Fitting a nanobody to a DUF982 domain-containing protein

A protein surface that mixes arginine and lysine with nonpolar side chains poses a chemical problem. Covering the nonpolar parts releases water, but covering a charge is costly unless something replaces the water around it. Our target, a DUF982 domain-containing protein from Phyllobacteriaceae, presents such a mixture on a largely helical site.

Target sequence: MDRLQFFMPVRLVVGSDEIVTEIYSVDQALDFLQAWPVGRQGPVYRTTLKACTAAMIDQVTAEDARRSFMAFSRMTGLLSRDATIPPAPDPDAWTRPAAK

Starting nanobody: EVQLVESGGGLVQPGGSLTLSCAASGFTFSDYFMAWYRQAPGKKRELVAGIFTAGFSDFMDSVKGRFTISRDNAKNSVYLQMNSLRAEDTAVYYCAAVDAVTSEPEEYWGQGTLVTVSS

The predicted pose of the binder on its target:
């Protein structure tokens, strides 16, 4: 397995048409992050960018970068749990206690 | 059973300092992104700072340079050092653990600890 390839891809739901995008490597995660809107580059974005960049130069592992990208995806509401489960429509849904 | 227990909150004057601690148990600590959130009365809960197992961290803009975050994976603990506190930092602070390994929707929250910054 390539040093920068993820053990398991990160599956995202991106855009208004809700297309599932799969991120298979540190390189692909960096490409996604570089396209992320400037006005939405908060703390979780910045820490994820640091982790992915560090993996490119062997300061951390590809798995460290994947875990960072997973957290980024979860906290920004992009993470696809299953291809048959729609993404959360409320960007704040994951930041609240579970049950309503 | 999963537990996150915050401590270190209290009353402090503007310009003062506090250290918040969060002790975790009941899960594999190294598998989780650890974060501090805060909620002031009548406001939305907001992400203050986060830290990955590898130690990369960052902060919301208004606290950057004043707060630091660290984790001790051996003690299953995360810390928020708050310096140069301002009245607008008054809030209940929550420790959160967000699953960073699986696609399962797992996140855990502590009970919160109150920080009051008052002259």

All structures and binding outcomes here come from computation, and none is a measurement. Residues are numbered sequentially along each chain, not by an antibody scheme. Each design is built from, and compared with, the best so far, called the incumbent.

Problem: What does D31P do in the binder's first binding loop, CDR1?

Solution: It is predicted to bind worse. Proline removes a charge and restricts the backbone, but neither this design nor the start can be placed reliably on the target, so contacts offer no explanation.

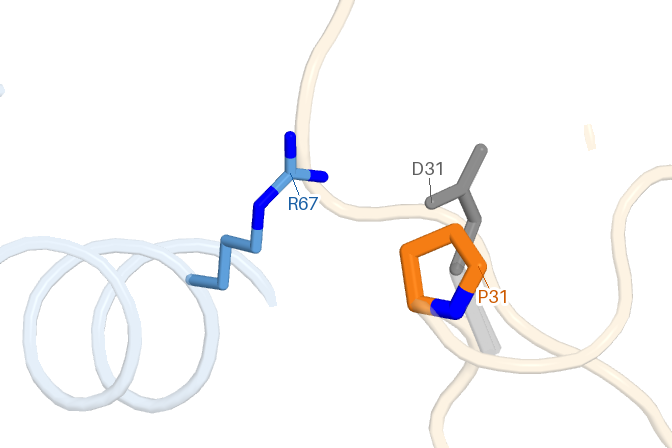
D31P near target R67, with the old side chain gray, the new one orange and target residues blue. These views use one predicted model apiece and draw its polar contacts as dashes; the text goes by what most predictions agree on, which may be fewer bonds.

Problem: How does E107N, an acid-to-amide edit in CDR3, fare?

Solution: The edit is predicted to be neutral. The binding geometry remains uncertain, and the start stays the incumbent.

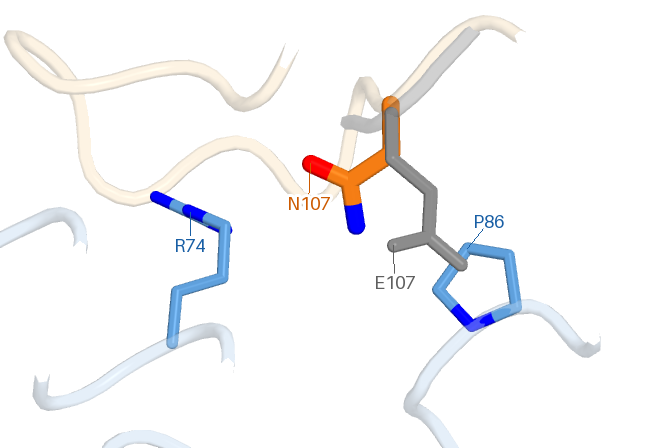
E107N with target R74 and P86, the old binder overlaid on the new pose.

Problem: What follows from F56Y/S103T, adding a hydroxyl in CDR2 and a methyl in CDR3?

Solution: The pair is computed to be unfavorable and is dropped. There are no dependable contacts to interpret, and neither edit can be blamed alone.

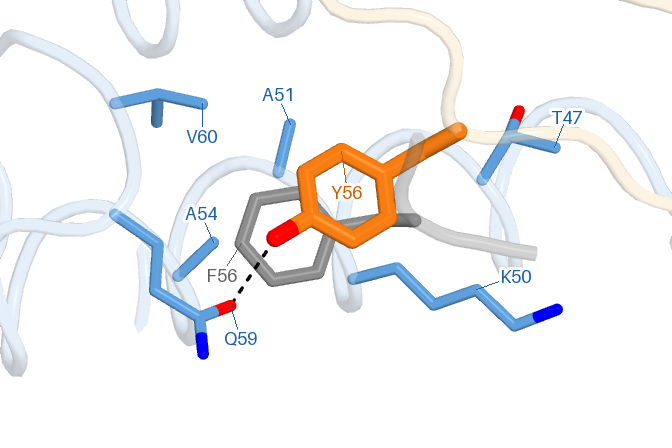
F56Y among target K50, A51, A54 and V60.

Problem: How does CDR1 respond to the larger ring of F33W?

Solution: The edit is predicted to be deleterious and is not kept. With the complex still poorly defined, the cause is unclear.

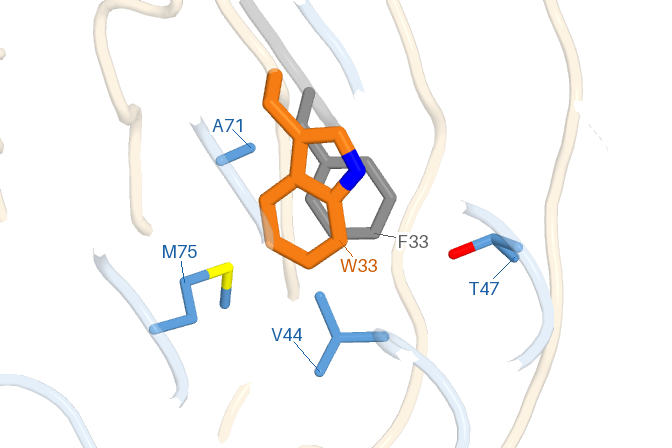
F33W beside target V44, T47, A71 and M75.

Problem: What happens when S103Y puts an aromatic ring in CDR3?

Solution: Predicted binding is about the same. No trustworthy pose emerges, and the start remains the incumbent.

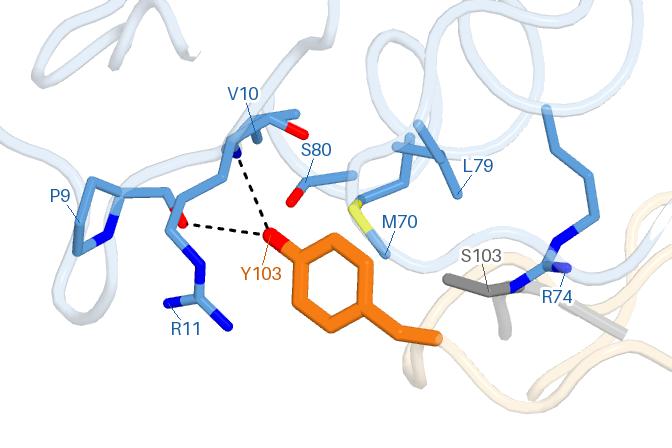
S103Y with target P9, R11, M70 and L79.

Problem: What happens when S103E puts an acid there?

Solution: The modelled interface improves, and this design becomes the incumbent. The binder now takes a defined pose, with its E103 forming a salt bridge to target R11. Glutamate plausibly supplies reach and a complementary charge that serine lacks.

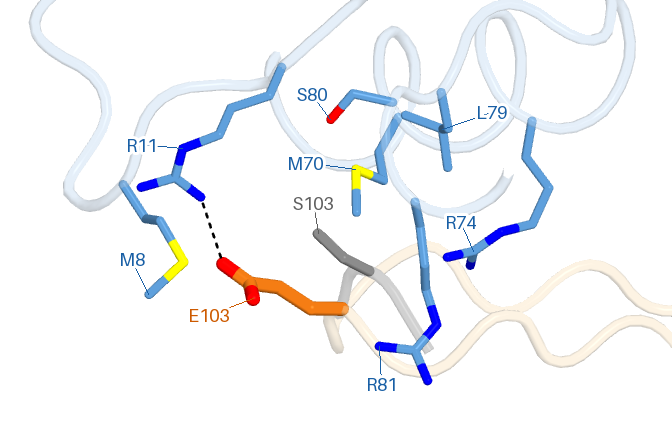
S103E with target R11, R74 and R81.

Problem: How does E107N fare with E103 in place?

Solution: It is again predicted to be neutral and is left out. Binder E107 has no consistent partner, whereas N107 rests against target R74 and P86, so new contacts need not bring a gain.

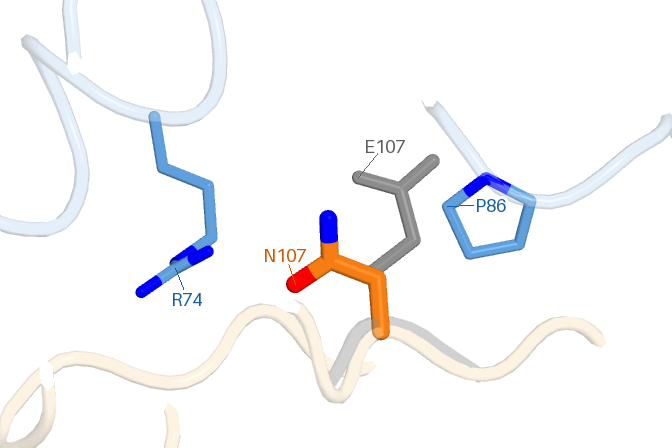
E107N near target R74 and P86, with the old binder superimposed on the new pose.

Problem: What about the same exchange next door, E106N?

Solution: This design is predicted to bind better and takes over as incumbent. Either side chain only grazes target R74, and a backbone hydrogen bond between binder D58 and target T47 disappears. The contacts do not explain the gain.

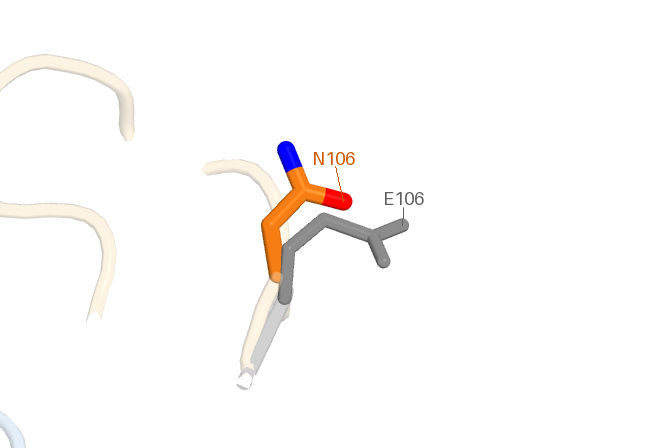
E106N, the old binder overlaid on the new pose, with no target residue close enough to draw.

Problem: What is the effect of E103S/N106S in CDR3?

Solution: The modelled interface deteriorates sharply, and the incumbent stays. Binder E103 had bridged to target R11, leaned on R81 and made a backbone hydrogen bond with R74, while binder N106 was peripheral. With the serines, the pose becomes unreliable. Losing E103 is a plausible cause, though the pair does not isolate it.

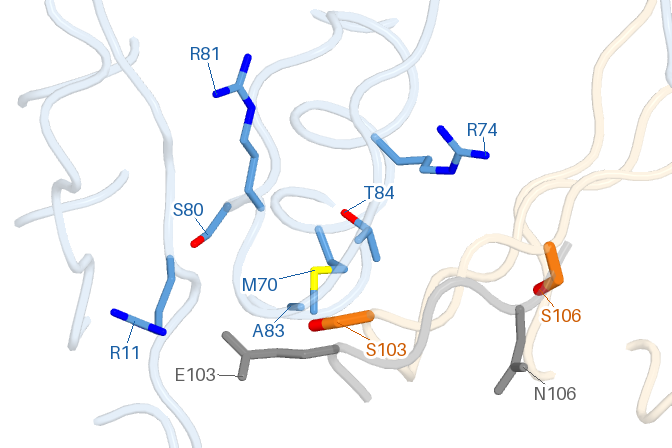
E103S/N106S with target R11, R74 and R81.

Problem: What does trading acid for ring with E103Y do?

Solution: It is predicted to be tolerated, without a gain, so E103 stays. Tyrosine gives up the salt bridge, but hydrogen-bonds to the backbone of target P9 and R11 and lies against R11, M70 and L79. The pose shifts, and binder V101 loses its backbone hydrogen bond with target R66. These changes may balance here, although tyrosine was no improvement over serine in the starting background.

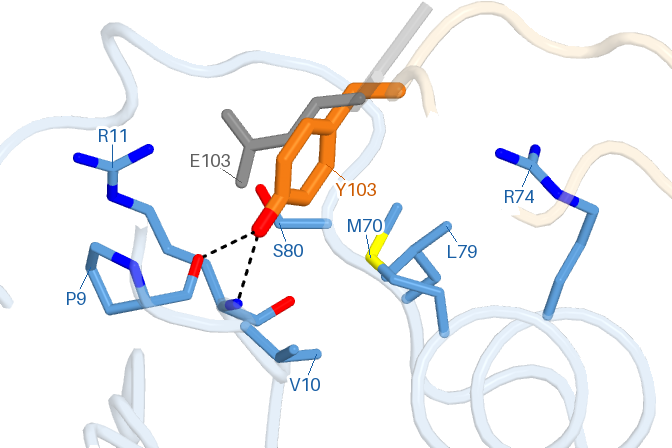
E103Y among target P9, R11, M70 and L79.

Problem: How does F56D/V98Q, making CDR2 and CDR3 more polar, fare?

Solution: It is predicted to be severely damaging and is discarded. In the incumbent, binder F56 covers target K50, A51 and V60, and binder V98 meets target R74. The variant has no reliable placement. Nonpolar contact, including with the hydrocarbon stems of lysine and arginine, probably matters at one or both positions.

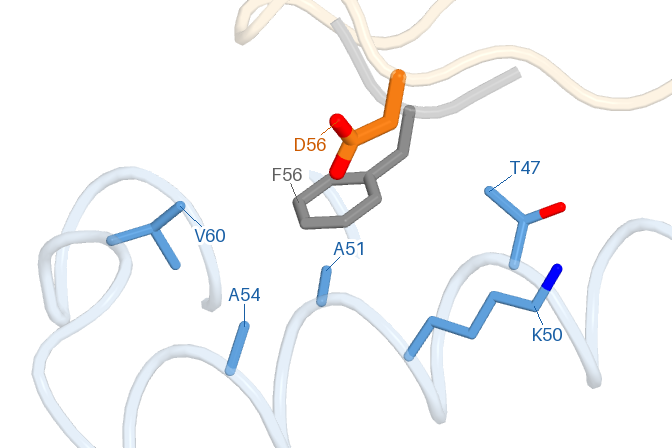
F56D with target K50, A51 and V60, the variant overlaid on the earlier pose.

Problem: What comes of shortening the CDR3 acid with E103D?

Solution: The edit is computed to be neutral, leaving the incumbent in place. Aspartate loses the bridge to target R11 but retains the R74 backbone hydrogen bond and the R81 contact. Elsewhere, binder F52 reaches target R67, and binder D58 regains its bond with target T47. The R11 bridge therefore seems dispensable in this setting.

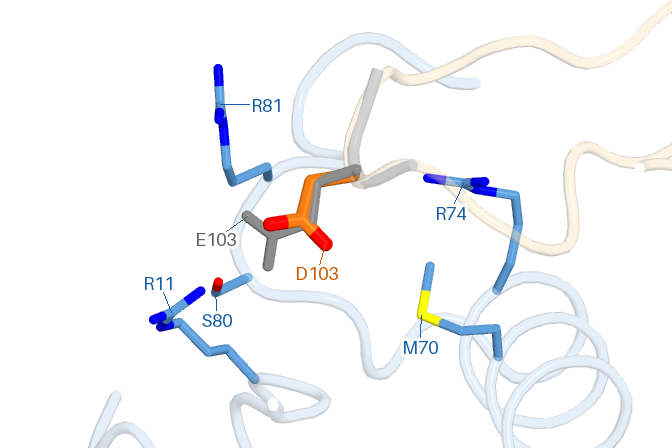
E103D beside target R11, R74 and R81.

Problem: What happens when D58Q/E104S removes acids from CDR2 and CDR3?

Solution: The design is predicted to bind far worse and is dropped. Binder D58 had touched target P43 and paired with R46, while binder E104 had a salt bridge to target R81 and a backbone hydrogen bond with R74. No dependable pose remains, suggesting that at least one of these acids is important.

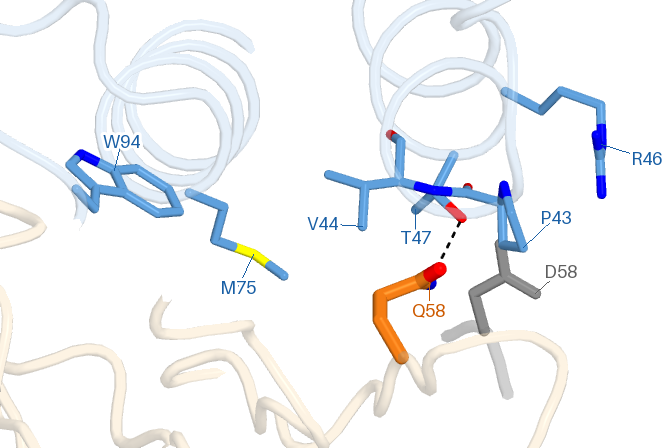
D58Q near target P43, R46 and T47.

Problem: How does CDR3 respond to P105Y?

Solution: The edit is computed to be strongly unfavorable, so proline stays. Binder P105 only brushes target R74 and D82, yet tyrosine leaves the pose uncertain. Proline may shape the loop for the neighboring acids, or tyrosine may be too bulky.

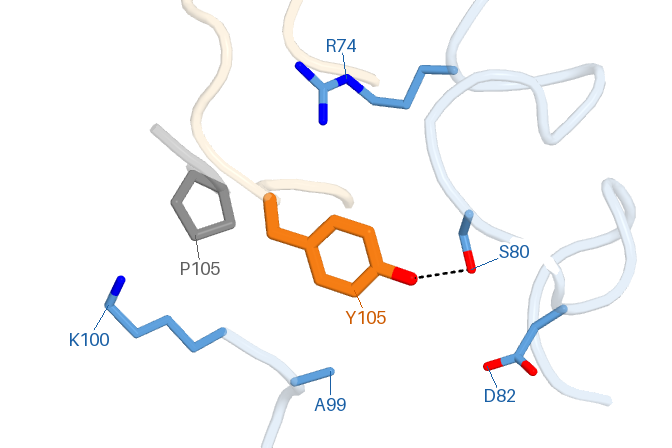
P105Y with target R74, S80 and D82.

Problem: What does redistributing bulk in CDR2 with G50Y/F52V do?

Solution: The pair is predicted to be advantageous and is carried forward. Binder G50 had no steady partner, while Y50 meets target P43, V44, T47 and M75. Binder F52 had touched target T47, S68 and A71, of which V52 keeps only T47. Binder F33 moves from target M75 to R67 and S68, binder D31 loses its salt bridge to target R67, and binder V98 leaves target R74. This comparison alone cannot credit either edit.

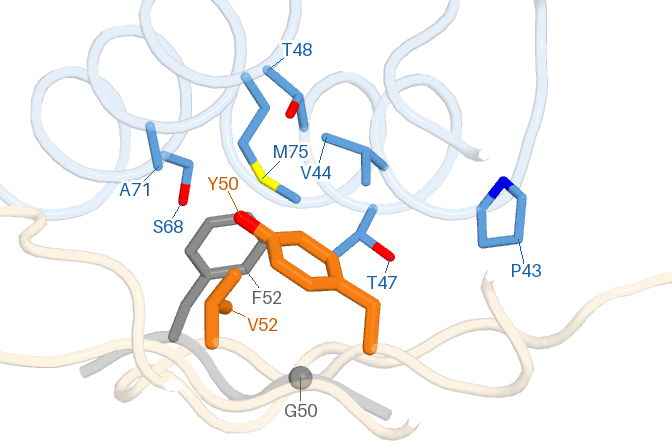
G50Y/F52V among target P43, V44, T47, S68 and M75.

Problem: What is the effect of removing a CDR3 charge with E107Q?

Solution: Predicted binding hardly changes, and E107 stays. In the incumbent it lies against target W94 and R96. Glutamine holds no lasting contact, while binder V98 picks up target A71, so position 107 appears to contribute little.

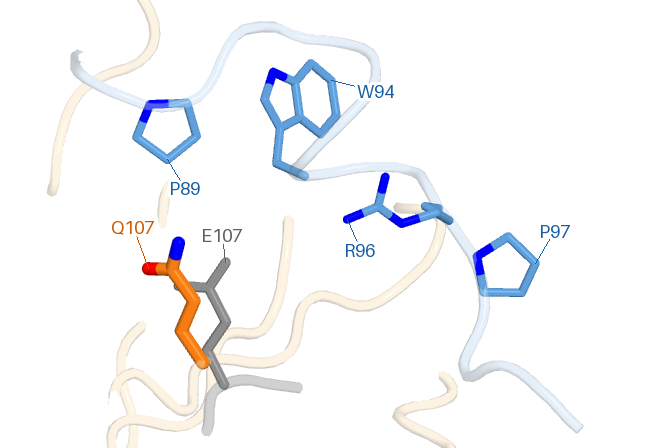
E107Q near target W94 and R96.

Problem: What happens when Y50G restores glycine in CDR2 while V52 remains?

Solution: The modelled interface improves, giving a new incumbent. Tyrosine's contacts give way to a faint touch on target T47. However, binder F33 leaves target R67 and S68 for V44 and M75, and binder D31 recovers its bridge to target R67. Tyrosine may have competed with F33 for that nonpolar patch. The reversal also isolates F52V as the edit predicted to be beneficial in the earlier pair.

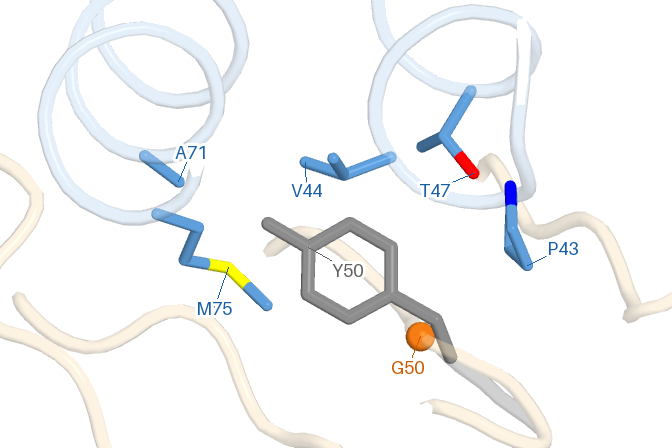
Y50G with target P43, V44, T47 and M75.

This last design is the best overall. It carries F52V/S103E/E106N and is predicted to bind far better than the start, with a confidently modelled interface.

Final sequence: EVQLVESGGGLVQPGGSLTLSCAASGFTFSDYFMAWYRQAPGKKRELVAGIVTAGFSDFMDSVKGRFTISRDNAKNSVYLQMNSLRAEDTAVYYCAAVDAVTEEPNEYWGQGTLVTVSS

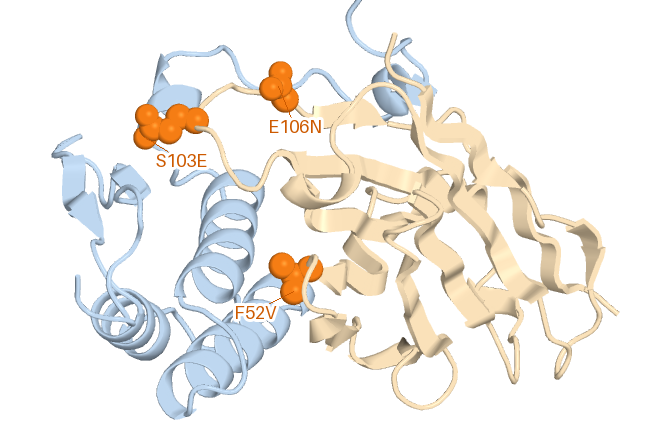
The final complex, with the target pale blue, the binder pale orange and side chains that differ from the start as orange spheres.

For this target, the predictions favor acids facing its basic residues. Binder D31 pairs with target R67, D58 with target R46 and K50, framework D61 with target R46, E103 with target R11, and E104 with target R81. Position 103 has some latitude, accepting aspartate or tyrosine with N106 present. Backbone hydrogen bonds also tie CDR3 to target R66 and R74.

Between the charges, the predictions favor nonpolar side chains of fitting size. Binder F33 and framework Y37 and L47 gather around target M75, while binder F56 covers target K50, A51, A54 and V60. Smaller residues suit the space nearby, with valine preferred at binder position 52 and glycine at 50. In CDR3, the models favor proline at 105 and asparagine at 106, and are indifferent to the amides tried at 107. They argue against proline at 31, tryptophan at 33, tyrosine at 105, making 56 and 98 polar together, and removing the acids at 58 and 104 together.